# An antibody Fv against an Oscillospiraceae XRE family regulator

Target sequence: MRGDRLADLRKDKGLTQQDLANELNISYHTISSYETNRSNPDDEMKIKIARIFDVTLDYLLGLIDEQVSFRRDNPVDLTEEGLIRAISEKHRELGEYMELLREVHKSKE

Starting heavy and light variable domains: VH: EVQLVQSGAEVKKPGESLKISCKGSGYSFPSYWVGWVRQMPGKGLEWMGIILTKFSVIRYSPSFQGQVTISADKSISTAYLQWSSLKASDTAMYYCARDIGYGLSPAFDIWGQGTMVTVSS VL: DIQMTQSPSTLSASVGDRVTITCRASQSVGDYLAWYQQRPGKAPKLLIYKASSLQSGVPSRFSGSGSGTEFTLTISSLQPDDFATYYCQHGDKAEGSITFGQGTKVEIK

Folding the sequences together gives this model.
Amino acid sequence: MRGDRLADLRKDKGLTQQDLANELNISYHTISSYETNRSNPDDEMKIKIARIFDVTLDYLLGLIDEQVSFRRDNPVDLTEEGLIRAISEKHRELGEYMELLREVHKSKE
Amino acid sequence: EVQLVQSGAEVKKPGESLKISCKGSGYSFPSYWVGWVRQMPGKGLEWMGIILTKFSVIRYSPSFQGQVTISADKSISTAYLQWSSLKASDTAMYYCARDIGYGLSPAFDIWGQGTMVTVSS
Amino acid sequence: DIQMTQSPSTLSASVGDRVTITCRASQSVGDYLAWYQQRPGKAPKLLIYKASSLQSGVPSRFSGSGSGTEFTLTISSLQPDDFATYYCQHGDKAEGSITFGQGTKVEIK
């Protein structure tokens, strides 16, 4: 697990190491050791950490550099303008997939 | 829409207890810090404390430690500010405010409408 | 304790003027500074966070600058709606230390 990412996630929430230790029901020293890579949590603890910070295990483990693969709270803008924008984006995405399907069909020979 | 709606104005006598509320809607209430800010008549803003419900963390300003109680009920997305024994000097406007939700630097991006508390004999 | 001192305490200006408000910290606060506007009888409104980042929905005539101990809020061309009191605010959520400046009242001449 990337201890530096754990520290960044904790700080981004405004938490001390003791606050996070209390939430995870482990010692402050254990959190400190995770964040400095002196020890590594087991898989159950890795999953728990990923859940409380709403990130993927891939991000937490260092397999990807982006948090965008976790579904953040980006609520749909429920105004008429916001809904029109969201519908337009979905329609554009559908059009892209239809064009890819046409290209696949053309290559069937 | 993201909003904080506070309980109505209060007129109290010294020595009475009081609990005012701040209800959040349109967002994941437990995931954001909520702060309480006092503004005495004609005066500036004073931070009283903050609460992050998801992690059960409460931090008080030294000036308000032991003077008020901050709490929340996450099942109804509501934060509370409570006095056990009001004083005339508690007469003020009280705001709740949501923190922007990231970083160590507080930035209150959504504010409640305020609750006026008047304490007089 | 970090003290935040605003200057001037009161400022008179005309519509169209460039207005500058200064906030000074008693010790370095990095970029942990926000600016708020409070119109009479209204709740405060966030203008600037992290010293220089403009909050969504705030007109581009507002800008913030500075780091460390000295910070500036600038209104490039004062509008009638800008008559208000302005507050700087420093804080650290992990330390539980949050402090507002004493305020600057902007009066339209």

The target was a DNA-binding XRE family transcriptional regulator from Oscillospiraceae, or possibly one domain of it. The site comprised its helical residues Lys11, Asp12, Lys13, Asp19, Leu20, Glu23, Arg51 and Ile52, with loop residues Gly14, Leu15 and Thr16. All structures and binding outcomes here came from computational prediction, and none from laboratory measurement.

Numbering is sequential along each chain and follows no antibody scheme. Binder residues are marked heavy or light, and the parent sequence means the best design at the time of each step.

## Target Asp19 and the Lys13 flank

Step 1 made heavy p.Arg59Gln. This CDR-H2 arginine had formed a salt bridge with target Asp19 and a hydrogen bond to the backbone of target Gly14. The prediction was that the substitution greatly weakened binding. The variant could not be placed reliably on the target. Glutamine is shorter and neutral, so the missing charge pair was a likely cause.

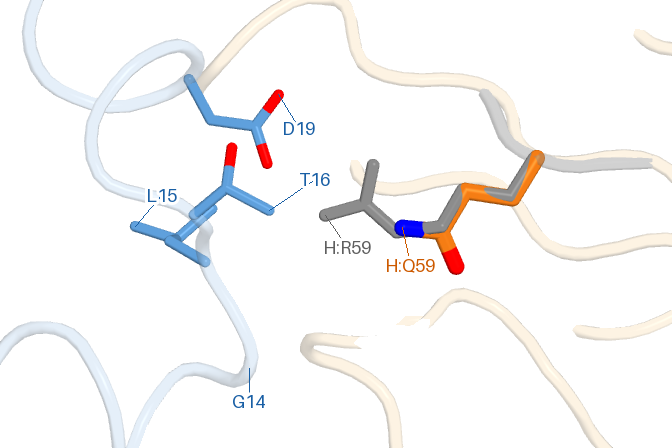
Heavy p.Arg59Gln laid onto the earlier pose near target Gly14, Leu15, Thr16 and Asp19, with the old side chain gray, the new one orange and target residues blue. Throughout, dashed lines are the polar contacts of just the one model drawn; the text follows the consensus of the predictions, so the two can differ.

Step 2 combined heavy p.Ser31Asp in CDR-H1 with heavy p.Tyr102Phe in CDR-H3. The serine's backbone had hydrogen-bonded to target Lys13, while the tyrosine had only grazed target Asp12. If tested, the pair was expected to come out far ahead of the parent sequence, and both were carried forward.

The pose shifted. Heavy Asp31 kept the backbone bond and added a salt bridge to target Arg71, while heavy Phe102 remained at the margin of target Asp12. Heavy Lys54 also came near Arg71, a like-charge pairing. The new bridge plausibly helped, but neither substitution was tried alone.

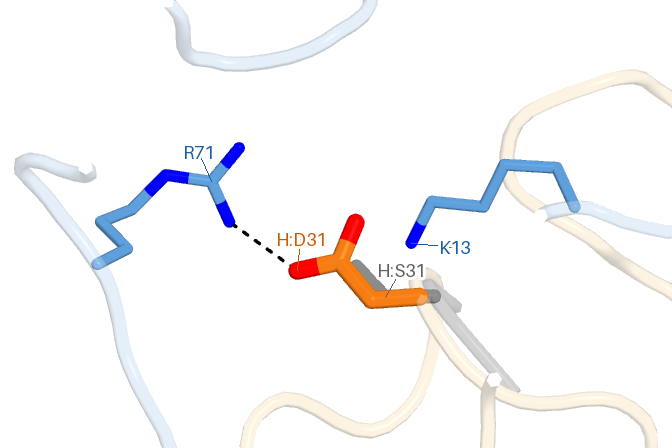
Heavy p.Ser31Asp with target Lys13 and Arg71.

Step 3 made heavy p.Val57Ala in CDR-H2, where valine had rested against target Asp19. With alanine there, the complex was predicted to be less stable. The smaller residue only brushed target Leu15 and Asp19. Reduced packing may have mattered in this parent sequence, even though heavy Lys54 no longer lay near target Arg71.

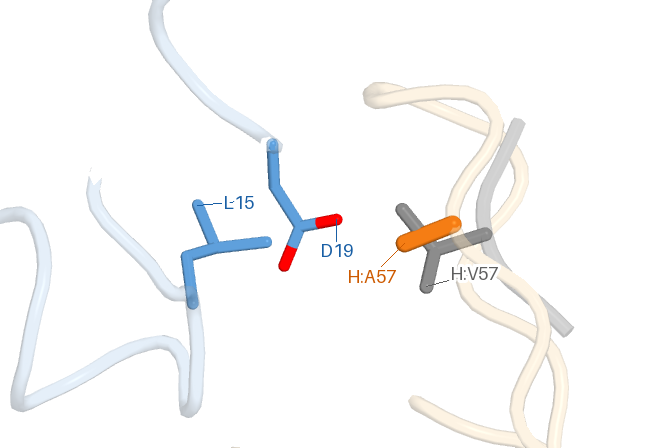
Heavy p.Val57Ala with target Leu15 and Asp19.

## CDR-H3 along target Lys11 to Lys13

Step 4 made heavy p.Gly103Lys. The glycine's backbone had formed hydrogen bonds with target Asp12, including one to its backbone. With lysine in place, the modelled binder fell far short of the parent sequence.

Lysine packed against target Asp12 and formed a salt bridge with it, but the backbone bonds disappeared. So did the bridge from heavy Asp31 to target Arg71 and a backbone bond between light Ala94 and target Gly14. Glycine probably allowed a close approach that an added charge pair could not replace.

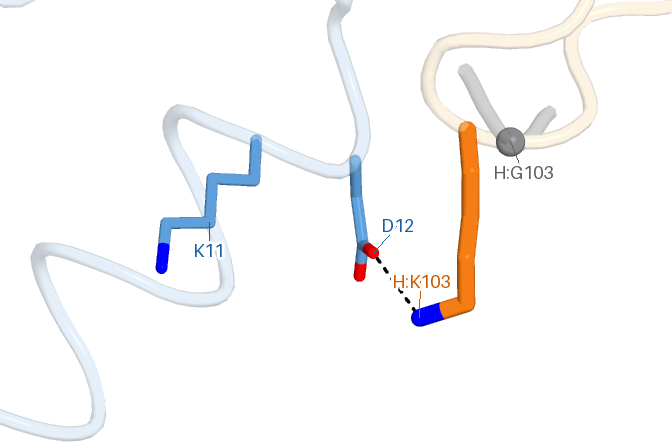
Heavy p.Gly103Lys with target Lys11 and Asp12, the earlier binder laid onto the new pose.

Step 5 made heavy p.Leu104Gln, replacing a leucine that had packed against target Lys11 and Gly14. Predicted target engagement improved, and the substitution joined the parent sequence. Glutamine retained only the Lys11 contact, and the like-charge approach of heavy Lys54 to target Arg71 vanished. A polar side chain may have suited this charged edge better than leucine.

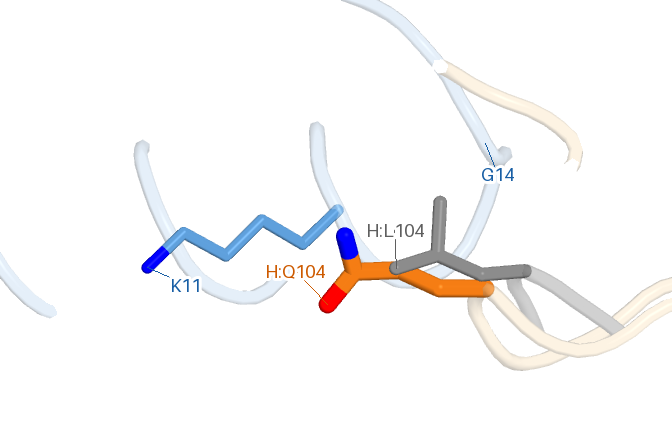
Heavy p.Leu104Gln with target Lys11 and Gly14.

Step 6 made heavy p.Gly101Tyr, at a glycine that had scarcely met target Asp12. The forecast was much weaker binding. Tyrosine lay against target Lys13, but the pose moved, heavy Gly103 lost a hydrogen bond to target Asp12, and heavy Gln104 left target Lys11. The added side chain seemed to have unseated the loop.

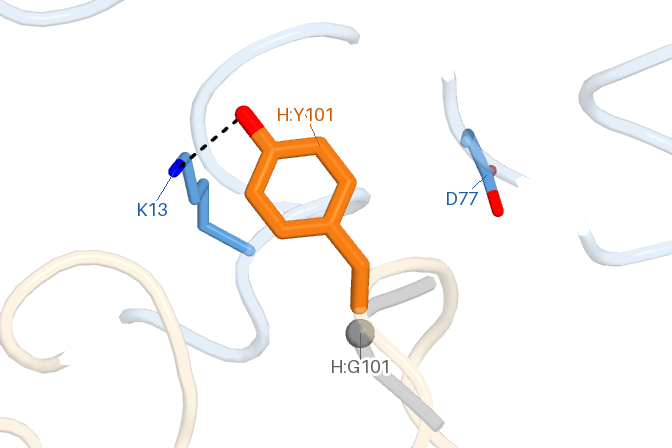
Heavy p.Gly101Tyr with target Lys13 and Asp77, the earlier binder laid onto the new pose.

## The target Leu15 patch and the basic residues nearby

Step 7 made heavy p.Phe55Val in CDR-H2. The ring had covered target Leu15, Glu23 and Ile52. In a test, this variant was expected to trail the parent sequence. Valine kept the first two contacts but lost Ile52, and light Ala94 lost its bond to target Gly14. Heavy Lys54 gained a hydrogen bond to the backbone of target Arg51, apparently too little to offset the smaller hydrophobic cover.

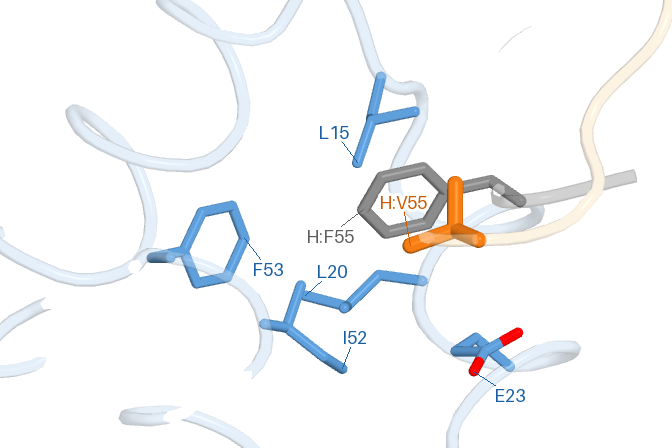
Heavy p.Phe55Val with target Leu15, Leu20, Glu23, Ile52 and Phe53.

Step 8 made heavy p.Gly101Glu, returning to the glycine at the edge of target Asp12. Once the binder acquired glutamate, the computed complex was less stable. This happened despite new salt bridges to target Lys13 and Arg71, so the contacts did not explain it. Together with the tyrosine result, it suggested that the loop depended on glycine's small size or backbone freedom.

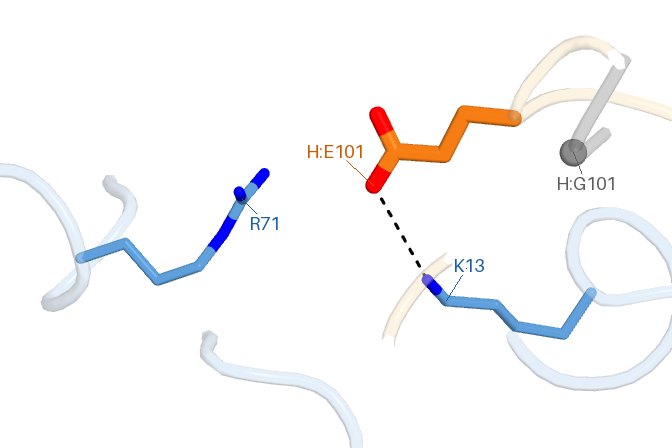
Heavy p.Gly101Glu with target Lys13 and Arg71.

Step 9 made heavy p.Gln104Ser, where glutamine had leaned on target Lys11. With serine in place, the binder roughly matched the parent sequence in the prediction, and glutamine stayed. Serine traded the packing for a hydrogen bond to the Lys11 backbone. The position appeared to accept polar residues of different lengths.

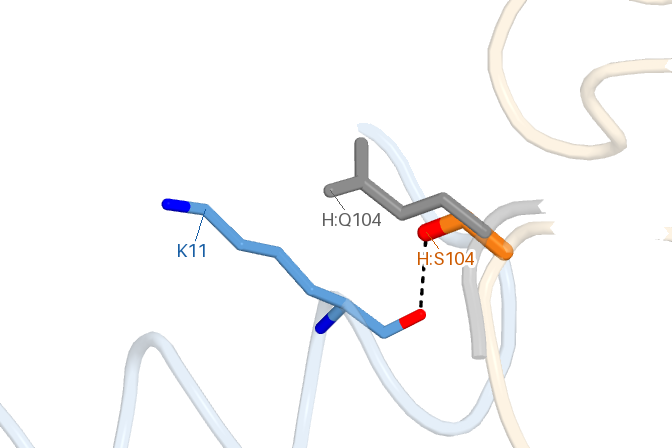
Heavy p.Gln104Ser with target Lys11.

Step 10 made heavy p.Leu52Phe in CDR-H2, where leucine had made only glancing contact with target Lys13 and Leu15. Modelled engagement of the target improved, and phenylalanine was carried forward. The new ring packed against target Leu15, and heavy Phe55 extended its contacts to target Asp19 and Leu20. The larger residue probably filled spare room and helped seat the neighbouring ring.

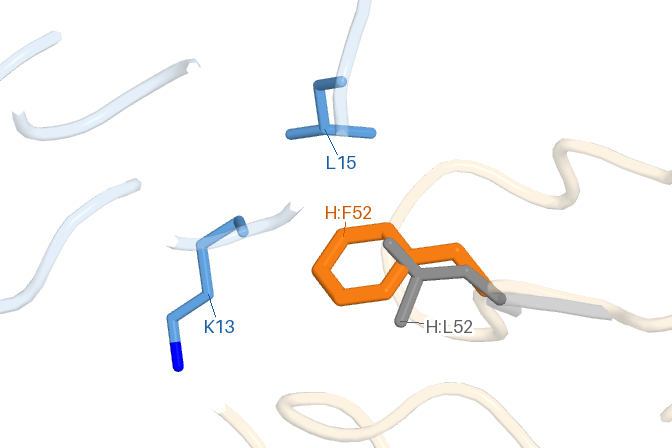
Heavy p.Leu52Phe with target Lys13 and Leu15.

## Around target Asp19, Asp12 and Leu15

Step 11 paired heavy p.Val57Ala with light p.Ser97Val in CDR-L3. The valine had packed against target Asp19, and the serine had no persistent target contact. The prediction left binding about unchanged, and neither substitution was kept.

Heavy Ala57 barely reached target Asp19, and light Val97 made no lasting contact. Alanine had been unfavorable in step 3, but both the parent sequence and the light chain substitution distinguished this step, so the cause of the difference remained unclear.

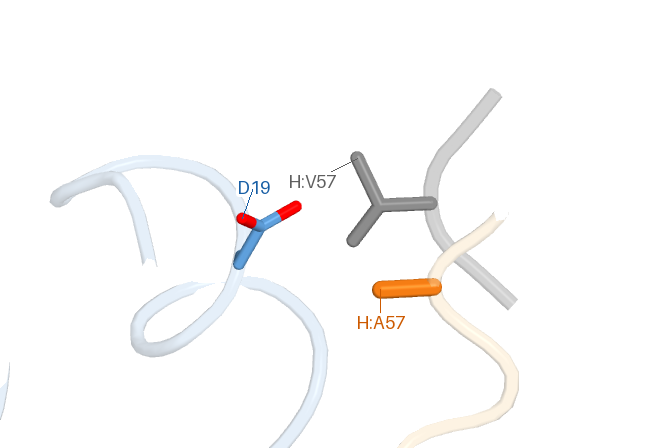
Heavy p.Val57Ala with target Asp19.

Step 12 made heavy p.Val57Ser, again replacing the valine beside target Asp19. If tested, it was expected to finish about level with the parent sequence, which kept valine. The serine hydrogen-bonded to Asp19, and this polar contact may have made up for the lost packing.

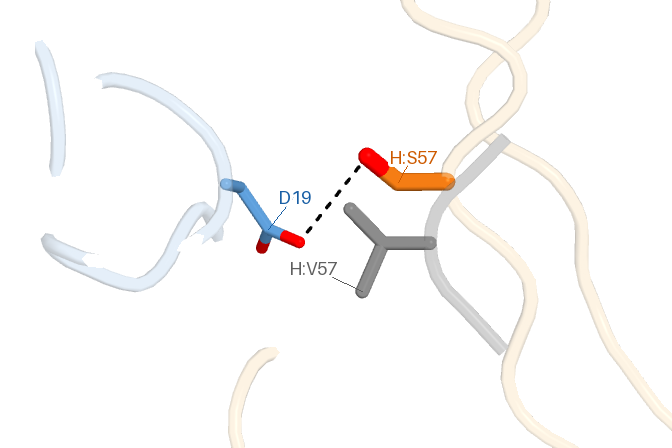
Heavy p.Val57Ser with target Asp19.

Step 13 made heavy p.Phe102Ile, at a ring that had only skimmed target Asp12. With this substitution, the complex was computed to be less stable. Isoleucine touched Asp12 just as lightly, leaving no explanation in the contacts. Its branched side chain may have been less compatible with the shape of CDR-H3.

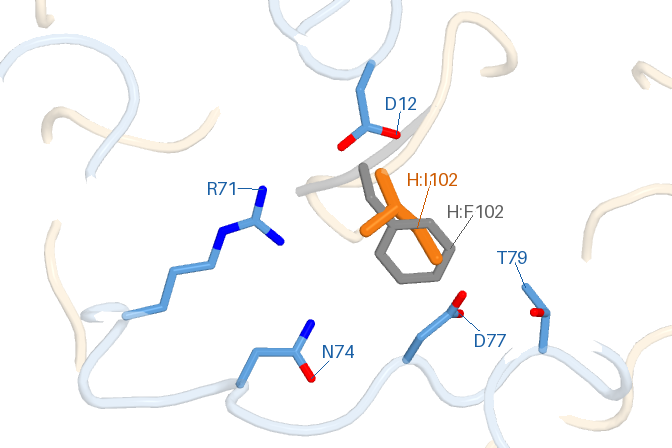
Heavy p.Phe102Ile with target Asp12, Arg71, Asn74, Asp77 and Thr79, the earlier binder laid onto the new pose.

Step 14 combined heavy p.Arg59Asn with heavy p.Phe102Tyr. The arginine had formed a salt bridge with target Asp19, and the phenylalanine had grazed target Asp12. With both in place, the binder was predicted to underperform the parent sequence by a wide margin.

The pose shifted, heavy Asn59 found no stable partner, and heavy Tyr102 remained marginal. Backbone bonds from heavy Asp31 to target Lys13 and from light Ala94 to target Gly14 were lost. Step 1 pointed to the missing arginine as a likely cause, though tyrosine could have contributed.

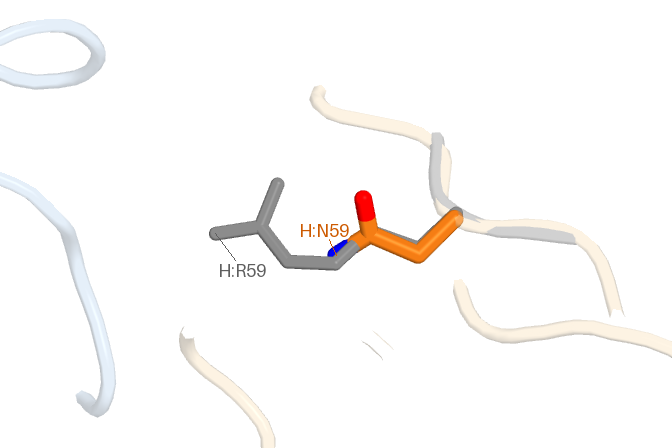
Heavy p.Arg59Asn, with the earlier binder laid onto the new pose.

Step 15 combined heavy p.Arg59Asp with heavy p.Phe102Ile, replacing the same partners of target Asp19 and Asp12. Predicted target engagement was sharply reduced. No dependable binding arrangement emerged. An aspartate facing target Asp19 would be expected to turn attraction into repulsion, and the isoleucine had already been unfavorable alone.

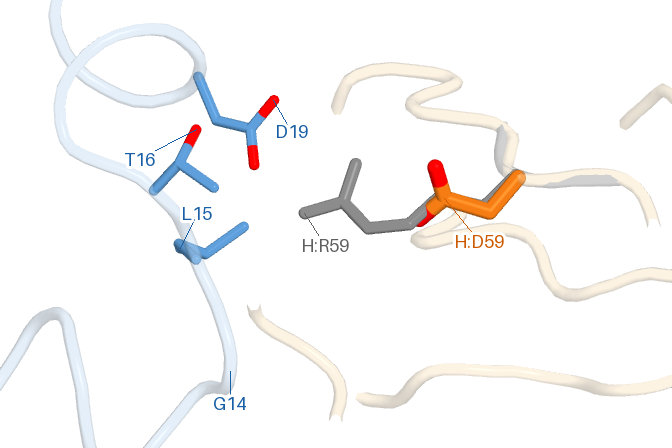
Heavy p.Arg59Asp laid onto the earlier pose near target Gly14, Leu15, Thr16 and Asp19.

Step 16 combined heavy p.Ser28Val in CDR-H1 with heavy p.Phe52Glu. The serine had no consistent target contact, while the phenylalanine had packed against target Leu15. The pair was predicted to weaken binding greatly.

Heavy Val28 also lacked a steady partner, and heavy Glu52 hardly reached target Leu15. Heavy Trp33 gained packing against target Gly14, but heavy Phe55 lost target Asp19 and Leu20, and heavy Asp31 lost its bond to target Lys13. A charge on the hydrophobic patch was the likelier cause, although the two substitutions were not separated.

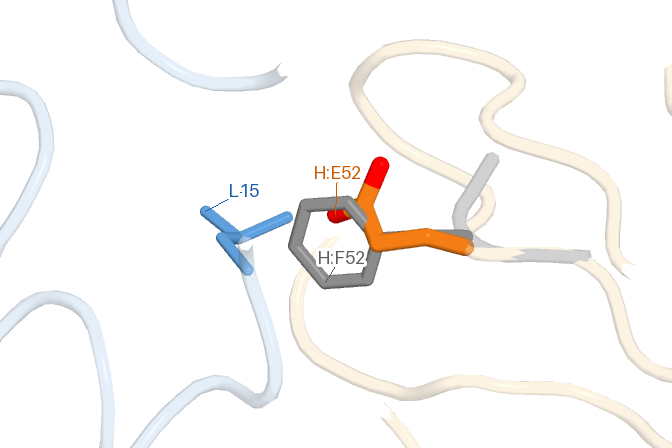
Heavy p.Phe52Glu with target Leu15, the earlier binder laid onto the new pose.

## The assembled interface

The best design was the one from step 10, carrying heavy p.Ser31Asp, p.Leu52Phe, p.Tyr102Phe and p.Leu104Gln with an unchanged light chain. It was predicted to bind far better than the starting design, with a confidently modelled interface.

Final sequences: VH: EVQLVQSGAEVKKPGESLKISCKGSGYSFPDYWVGWVRQMPGKGLEWMGIIFTKFSVIRYSPSFQGQVTISADKSISTAYLQWSSLKASDTAMYYCARDIGFGQSPAFDIWGQGTMVTVSS VL: DIQMTQSPSTLSASVGDRVTITCRASQSVGDYLAWYQQRPGKAPKLLIYKASSLQSGVPSRFSGSGSGTEFTLTISSLQPDDFATYYCQHGDKAEGSITFGQGTKVEIK

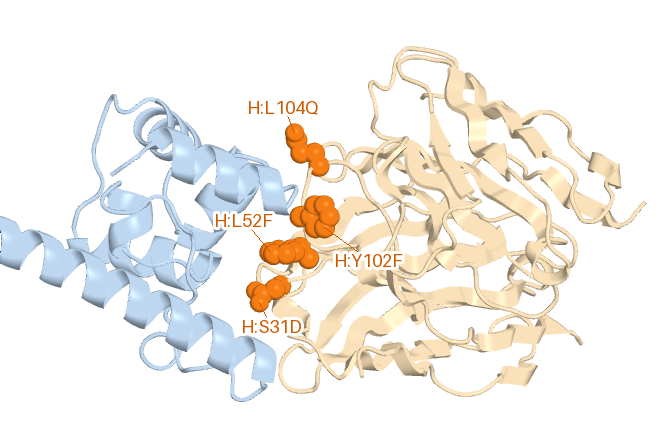
The whole final complex, with the target pale blue, the binder pale orange and side chains that differ from the start as orange spheres.

## What the target wants from a binder

The predictions favored arginine at heavy position 59, paired with target Asp19, and phenylalanines at heavy 52 and 55 over target Leu15, with the latter reaching Leu20, Glu23 and Ile52. They also favored glycine at heavy 101 and 103, whose backbones bonded to target Lys13 and Asp12. The target's own backbone supplied further hydrogen bonds, from Lys13 to heavy Trp33, Ile52 to heavy Lys54 and Gly14 to light Ala94.

At the edges, the models accepted glutamine or serine at heavy 104 and valine or serine at heavy 57. Heavy Asp31 and Phe102 were favored as a pair, although the bridge from Asp31 to target Arg71 was not among the final contacts.

The predictions argued against removing heavy Arg59, shrinking or charging the cover over target Leu15, and putting isoleucine at heavy 102. They also argued against replacing either of those CDR-H3 glycines, even when the new side chain gained a salt bridge.